# Tuning an antibody against an FeS cluster biogenesis protein

The target was an FeS cluster biogenesis domain-containing protein from Gemella, and the starting design was an antibody Fv.

Target sequence: MANTDNQLILITDVAVGKFQEMLFDADKRDSYLKISIALEGTQMHYAIDIKDELEDGDKVLNFGDLKVLVNEEDELLLKGLEIDYVQDEYGSEFTLHNPNMIEIYDDEDGGCCGNGCCCG

Starting design: VH: EVQLVESGGGLVQPKGSLKLSCAASGFDSIFSSLNWVRQAPGKGLEWVARINPPSSDYATYYADSVKDRFTISRDDSQSMLYLQMNNLKTEDTAMYYCVREDLLWDPENFRIKIFYWGQGTLVTVSA VL: DIQMTQSTSSLSASLGDRVTISCRASQDISKNLNWYQQKPDGTVKVLIYYANNLHSGVPSRFSGSGSGTDYSLTISNLEQEDIATYFCQQSDFFRLTFGGGTKLEIK

Predicted structure:
């Protein structure tokens, strides 16, 4: 069941279930969940999209029946990403945290705290 | 590229009904919160209604001025947003915009909201 | 609801000028503040998101700043196509609220 590619990105069981529910509700149960690095202007962000087909360089990660795409161009920046789904007094949302992003994002002029947060 | 196209606007008499549609293209809206925002002639922008994505159980919210008269709904399999408007009043005359809210997560784990707007569809409520 | 105030409702400036448009929230909105350009035909374009990030395709002469309750949009080197109404909008709370708008004219 486990596949070495699952170590690239961690998705908690709760988050997997929620993604599957969302895909089913949208009649997209056979689609892929694509996780990527997006640029908006000059800022880099994580993005989550739905894709029906693979593109050049896409790698498939399996979380049970949930199929996740990561393109090789983004692999370094996505390595170690942790995705969870949490409920608190403010509502329910997905959370994305990547301790490795701090190291990659951090340059010679700056330091960052761990656990995916940046001093900013 | 995200494109939002509203339709269904027109002239309607008070107490009448009208259904607005918004078609999304470019990529799926399953993770998006969807809104209607309106602008009465010569006035500012006013939020009308919101429907959350499946991740937040499709929860719906309305401005007090339209509550119990308007119903927002979505069909994610067809990438459609709707606004059913009943018991229309002259005060509902406005350009109605479909407004999509996407979440992007930055490296500091902030949830950044980015918005996309359609061109609008005009609703005129006149006796 | 979070009240958004743009104290200047209209503004005249010359080509090449630098102008600043202010926006104040009734409470801390933690940089959840967007700036929009609305052309006379009603078309709305996002300029700035999260207080100071330039949206894709927006010229670098636009910039945003601020935190807490006080925010501003700066347009440097004004051009003819900048004739528009500019709105701020908070997204800290899901009931979106907008500033009253600032109409910019080139004299």
């Amino acid at each position: 069941m486990a596949n070495t590619d699952n170590q690239l990105i961690l998705i908690t069981d709760v988050a997997v279930g929620k993604f599957q529910e969302m895909l089913f509700d949208a009649d997209k149960r056979d689609s892929y969940l694509k996780i990527s690095i997006a640029l908006e202007g000059t800022q880099m962000h994580y993005a989550i999209d739905i894709k029906d087909e693979l593109e050049d360089g896409d790698k498939v990660l399996n979380f049970g029946d949930l199929k996740v795409l990561v393109n090789e161009e983004d692999e370094l920046l996505l390595k170690g990403l942790e995705i969870d789904y949490v409920q608190d007094e403010y509502g329910s949302e997905f959370t994305l945290h990547n301790p490795n992003m701090i190291e990659i994002y951090d340059d010679e002029d700056g330091g960052c705290c761990g656990n995916g947060c940046c001093c900013g | 590229e995200v494109q939002l196209v509203e339709s269904g606007g027109g002239l309607v008499q008070p107490k009448g009904s009208l259904k607005l549609s918004c078609a999304a293209s470019g990529f799926d809206s399953i993770f998006s919160s969807l809104n209607w925002v309106r602008q009465a002639p010569g006035k500012g922008l006013e939020w009308v209604a919101r429907i959350n994505p499946p991740s937040s159980d499709y929860a719906t919210y309305y401005a007090d001025s339209v509550k119990d008269r308007f119903t927002i709904s979505r069909d994610d399999s067809q990438s459609m947003l709707y606004l059913q408007m009943n018991n229309l009043k002259t005060e509902d005359t406005a350009m109605y915009y479909c407004v999509r809210e996407d979440l992007l997560w930055d490296p500091e784990n902030f949830r950044i909201k980015i918005f996309y707007w359609g061109q609008g569809t005009l609703v005129t409520v006149s006796a | 609801d979070i009240q958004m105030t743009q104290s200047t409702s209209s503004l005249s400036a010359s080509l090449g000028d630098r102008v600043t448009i202010s926006c104040r929230a009734s409470q801390d909105i933690s940089k959840n503040l967007n700036w929009y350009q609305q052309k006379p035909d009603g078309t709305v374009k996002v300029l700035i998101y999260y207080a100071n990030n330039l949206h894709s395709g927006v010229p670098s002469r636009f910039s945003g700043s601020g935190s807490g309750t006080d925010y501003s949009l700066t347009i440097s080197n004004l051009e003819q196509e900048d004739i528009a109404t500019y709105f701020c909008q908070q997204s800290d709370f899901f009931r979106l609220t907008f500033g009253g708008g600032t109409k910019l004219e080139i004299k």

The prefixes H: and L: mark the antibody's heavy and light chains, each numbered sequentially, and target residues have no prefix. All structures and effects here are computed predictions, untested by experiment.

At the start, H:Trp105 in CDR-H3 made a backbone hydrogen bond with the strand residue Tyr46 and rested against Ile48 and Leu96, while H:Arg111 formed a salt bridge with Glu93. CDR-H1 and CDR-H2 met the helix around Met22, and the light chain lay over Glu40, Gln43 and His45.

## The strands and the neighbouring helix

H:Leu104→Tyr increased predicted affinity and was kept. In this CDR-H3 position, leucine had touched only His45, whereas tyrosine also reached Ala38 and Ala47. Its broad ring probably covered these small side chains better. The pose shifted too, with H:Phe31 trading Leu33, Asp49 and Ile50 for Phe94.

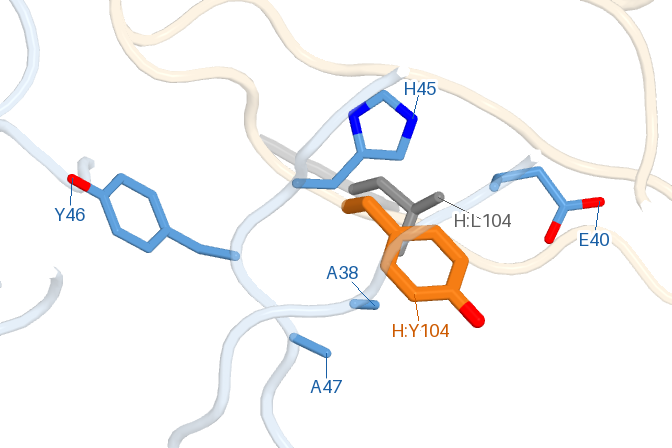
H:Leu104→Tyr, with the old side chain gray, the new one orange, and target residues Ala38, His45 and Ala47 among those in blue. The close-ups each come from a single predicted structure, whose polar contacts are dashed; some don't hold up in repeat predictions, and the text doesn't count them.

H:Ser55→Ala + H:Arg111→Pro + H:Lys113→Tyr + L:His55→Phe gave lower predicted affinity than the best design so far. Proline removed the Glu93 salt bridge, and light-chain positions 55 and 56 each lost a hydrogen bond to Glu40. These losses plausibly outweighed a new backbone bond from H:Ala55 to Tyr85.

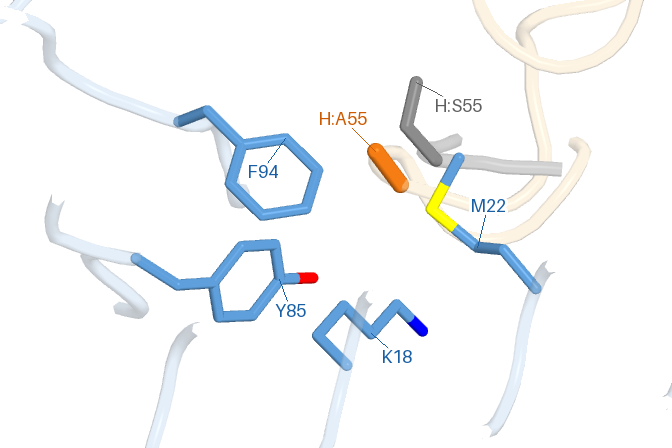
H:Ser55→Ala beside Met22, Tyr85 and Phe94.

With H:Pro54→Ile + H:Glu108→Gly, predicted affinity increased, and both mutations were carried forward. In CDR-H2, isoleucine lay against Asp25 and Ala26, further along the helix than proline's partner Met22. In the shifted pose, H:Asp106 gained a hydrogen bond to His45. Position 108 made little contact either way, though shedding a negative charge may have suited this acidic target.

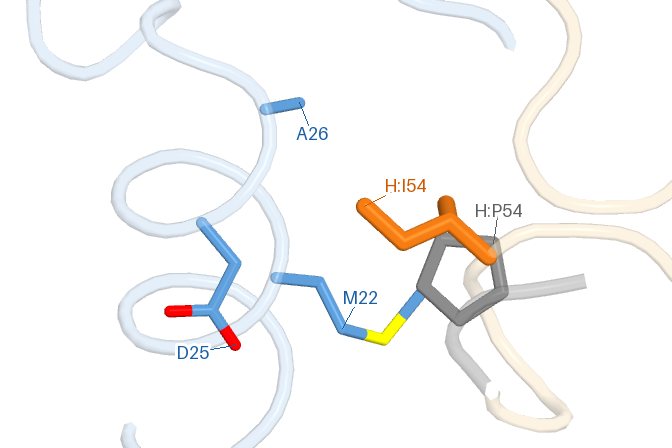
H:Pro54→Ile with Met22, Asp25 and Ala26.

## CDR-H1, CDR-H2 and the Glu40 region

H:Asp28→Ser + H:Asp106→Asn + L:Tyr50→Trp + L:Ser56→Leu left predicted affinity about the same and was not adopted. H:Ser28 gained hydrogen bonds to Asp49, but position 106 lost its bond to His45, and CDR-L2 lost bonds to Glu40 and Gly41. Gains and losses may have cancelled.

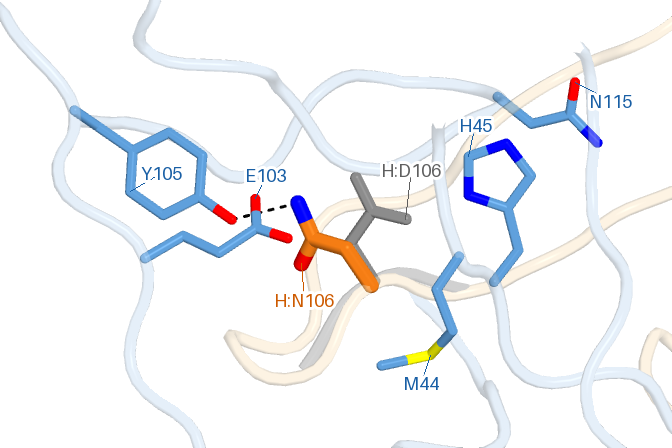
H:Asp106→Asn near Met44, His45 and Tyr105.

For H:Phe31→Ile + L:Lys31→Tyr, predicted affinity was much lower. The CDR-H1 phenylalanine had bridged Ile48 and Phe94; isoleucine kept Ile48 but met Met22 in place of Phe94. The H:Asp106 bond to His45 also disappeared, while the new tyrosine only grazed the target. Losing an aromatic ring from this hydrophobic patch is a likely cause, although it was not tested alone.

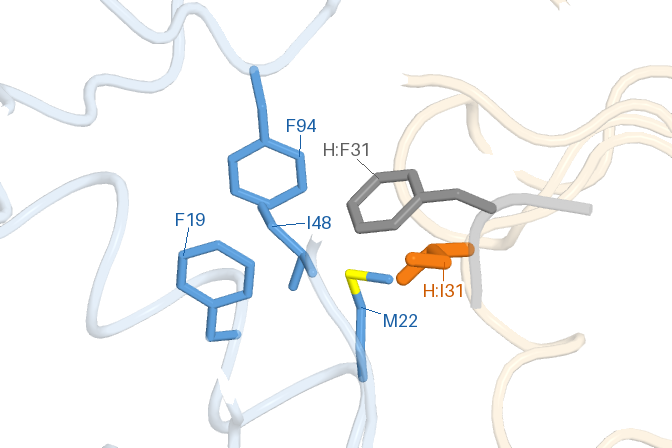
H:Phe31→Ile among Phe19, Met22, Ile48 and Phe94.

The mutant H:Ser55→Ala + H:Phe110→Leu had higher predicted affinity and became the best design so far. Alanine touched Met22 as serine had, perhaps offering it a better nonpolar partner. Position 110 made no lasting contact with either side chain, but its neighbour H:Asn109 now leaned on His97, and L:Tyr49 on His45, so the benefit may have been indirect.

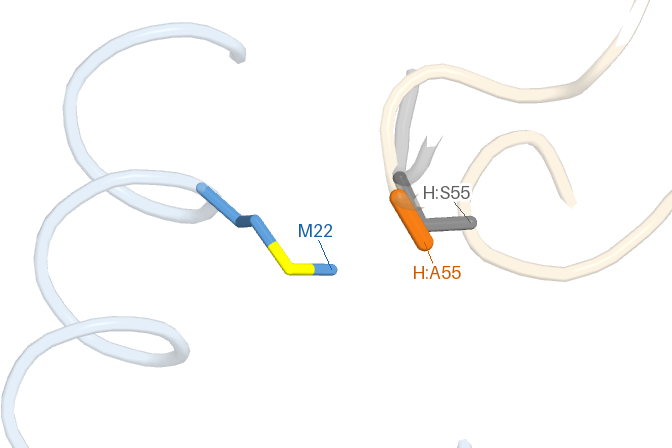
H:Ser55→Ala next to Met22.

## CDR-H3 and the interface rim

H:Asp28→Asn + H:Asp106→Tyr + H:Asn109→Asp + H:Tyr116→Glu decreased predicted affinity. H:Asn28 removed a negative charge close to Asp49, but H:Tyr106 did not keep the His45 hydrogen bond, and H:Asp109 exchanged bonds to the Leu96 backbone for one to His97. H:Tyr104 also slid off Ala38 and Ala47. A poorer CDR-H3 fit probably outweighed the relief from repulsion.

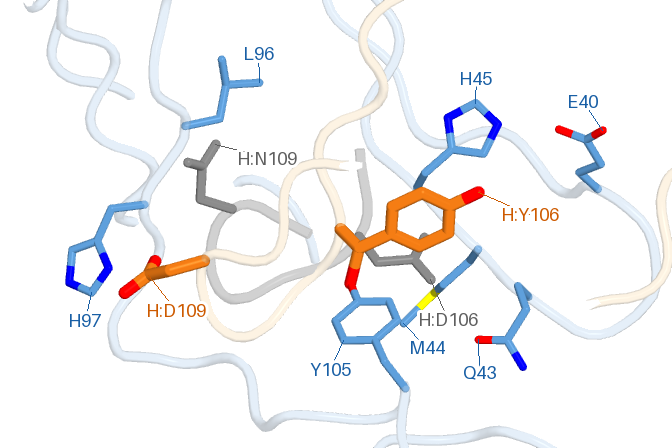
H:Asp106→Tyr + H:Asn109→Asp with Met44, His45, Leu96 and His97.

After L:Ser30→Arg + L:Asn32→Lys, predicted affinity was lower. Positive charges might be expected to suit an acidic target, yet neither CDR-L1 position engaged it steadily before or after. Some CDR-H3 contacts rearranged, but they do not clearly explain the result.

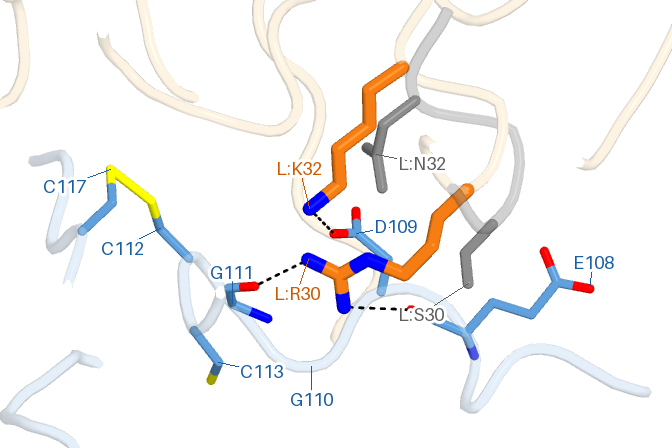
L:Ser30→Arg + L:Asn32→Lys with the target's Glu108, Asp109 and Cys112.

H:Asp28→Thr + H:Ile30→Leu + L:Lys31→Asn + L:Asn53→Tyr increased predicted affinity, and all four were retained. Threonine removed the like charge beside Asp49, and leucine preserved the contacts with Met22 and Ile50. L:Tyr53 reached His45 as well as Gln43, while L:Asn31 had no stable partner. Less repulsion and wider aromatic coverage are both plausible contributors, but their shares cannot be separated.

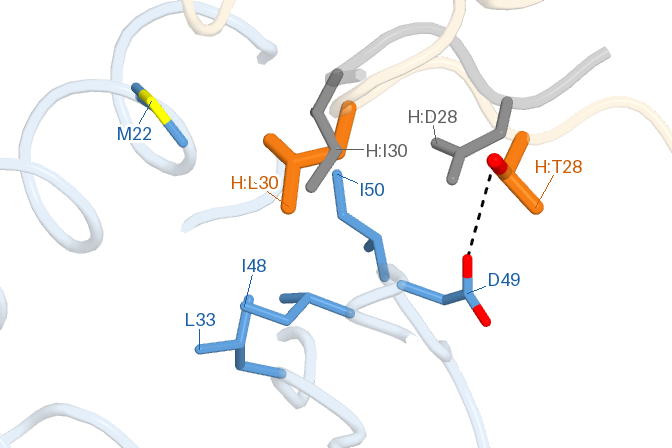
H:Ile30→Leu + H:Asp28→Thr near Met22, Asp49 and Ile50.

## Around Glu40, His45 and Tyr46

H:Ser29→Glu + L:Ser56→Glu made little difference to predicted affinity, so the best design so far stood. H:Glu29 only brushed Lys28 and Ile50. L:Glu56 lost serine's side-chain bond to Glu40 but kept its backbone bond to that residue and a bond to Gly41, suggesting that the hydroxyl was dispensable.

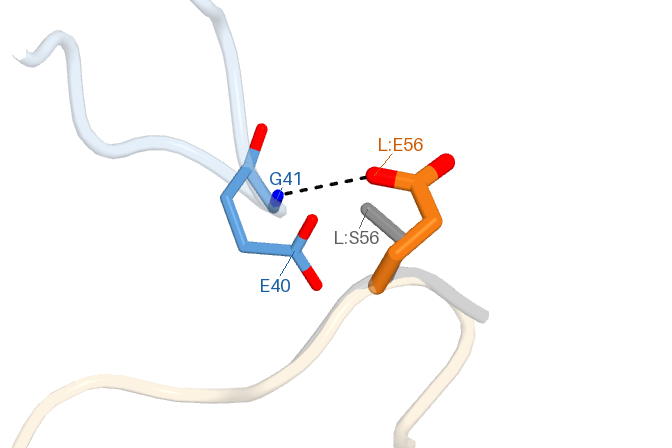
L:Ser56→Glu beside Glu40 and Gly41.

With H:Pro107→Ser + L:Tyr49→Phe, predicted affinity decreased sharply. Serine kept proline's contacts with Tyr46 and Met101 and added a backbone bond to Asn98. Phenylalanine, however, lacked the hydroxyl through which the framework tyrosine had bonded to His45 and the Glu40 backbone. H:Asp106 also lost its His45 bond, and H:Trp105 its packing against Tyr46. The missing hydroxyl is a likely cause, though removing proline may also have loosened CDR-H3.

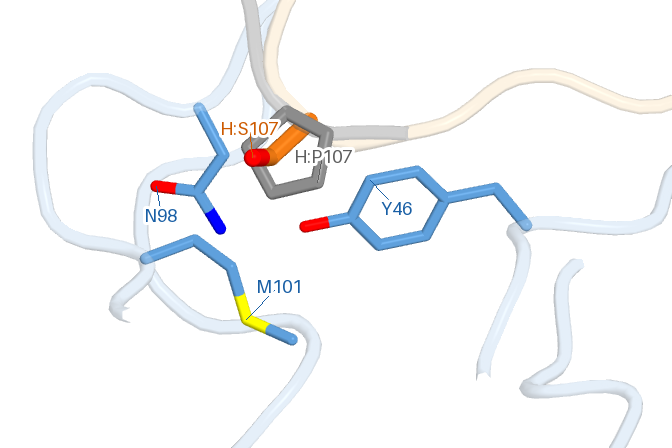
H:Pro107→Ser with Tyr46, Asn98 and Met101.

H:Tyr104→Leu + H:Trp105→Tyr + H:Gly108→Lys + L:Ser56→Leu resulted in far lower predicted affinity. Leucine at 104 gave up Ala38 and Ala47, reversing a mutation that had helped on its own. The smaller ring at 105 held the backbone bond to Tyr46 but no longer reached Ile48. Reduced coverage of the strands probably mattered, alongside hydrogen bonds lost at Glu40, Gly41 and His45.

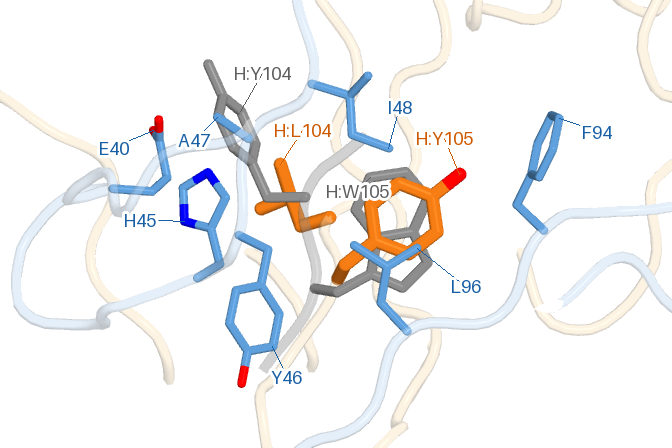
H:Trp105→Tyr + H:Tyr104→Leu with His45, Tyr46, Ala47, Ile48 and Leu96.

## The Glu93 strand

For H:Leu30→Val + H:Asp106→Ile + H:Arg111→Tyr + L:Tyr53→Leu, the decrease in predicted affinity was large. H:Tyr111 still touched Glu93 but lost arginine's salt bridge and its bond to the Phe94 backbone. H:Ile106 could not hydrogen-bond to His45, H:Val30 fell short of Ile50, and L:Leu53 withdrew from His45. With so many losses and a shifted pose, no single mutation can be blamed.

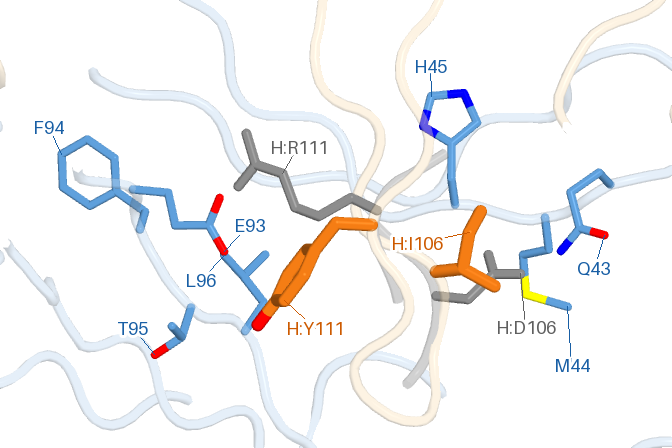
H:Asp106→Ile + H:Arg111→Tyr near Gln43, His45, Glu93 and Phe94.

H:Arg111→Lys + L:Leu54→Tyr left predicted affinity essentially unchanged and was set aside. Lysine preserved both the Glu93 salt bridge and the Phe94 backbone bond, suggesting that a positive hydrogen-bond donor mattered more than arginine's shape. Light-chain position 54 remained at the margin of the interface.

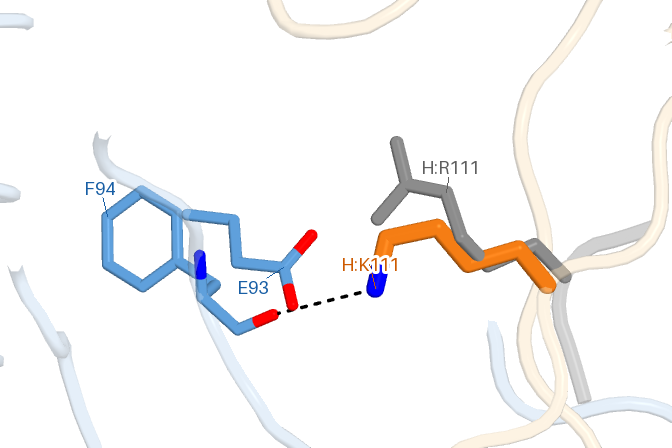
H:Arg111→Lys beside Glu93 and Phe94.

## The interface as a whole

The best design overall carried H:Asp28→Thr + H:Ile30→Leu + H:Pro54→Ile + H:Ser55→Ala + H:Leu104→Tyr + H:Glu108→Gly + H:Phe110→Leu + L:Lys31→Asn + L:Asn53→Tyr. Its predicted affinity was far higher than that of the starting design, and its interface was modelled with confidence.

Final design: VH: EVQLVESGGGLVQPKGSLKLSCAASGFTSLFSSLNWVRQAPGKGLEWVARINPIASDYATYYADSVKDRFTISRDDSQSMLYLQMNNLKTEDTAMYYCVREDLYWDPGNLRIKIFYWGQGTLVTVSA VL: DIQMTQSTSSLSASLGDRVTISCRASQDISNNLNWYQQKPDGTVKVLIYYANYLHSGVPSRFSGSGSGTDYSLTISNLEQEDIATYFCQQSDFFRLTFGGGTKLEIK

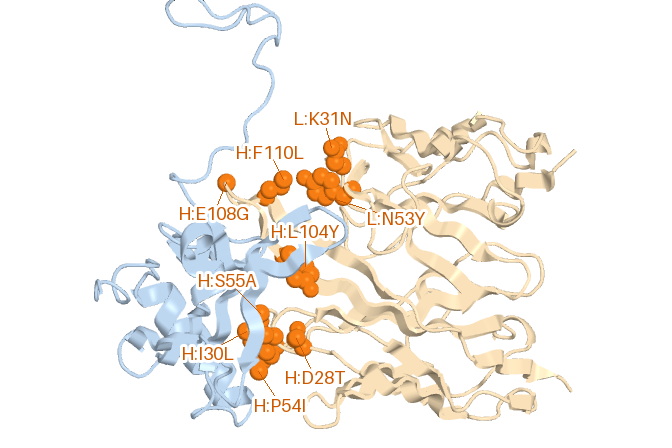
The final complex, with the target pale blue, the antibody pale orange and the mutated side chains as orange spheres.

The predictions favor large aromatic side chains across the target's strands: H:Tyr104 over Ala38, His45 and Ala47, H:Trp105 against Tyr46, Ile48 and Leu96, and H:Phe31 among Phe19, Ile48 and Phe94. Only the tyrosine's benefit was isolated, so the other preferences are inferred from combined mutations. Along the helix, they point to aliphatic residues such as H:Leu30, H:Ile54 and H:Ala55.

Around this core, the predictions favor arginine or lysine at H:111 facing Glu93, asparagine at H:109 along Leu96, and tyrosines at L:49 and L:53 by His45. H:Asp106 also bonded to His45, although one mutant lost that bond at no net cost. They argue against an acidic residue beside Asp49, smaller side chains in the aromatic core, removal of the L:Tyr49 hydroxyl, and positive charges added to CDR-L1 without a steady partner.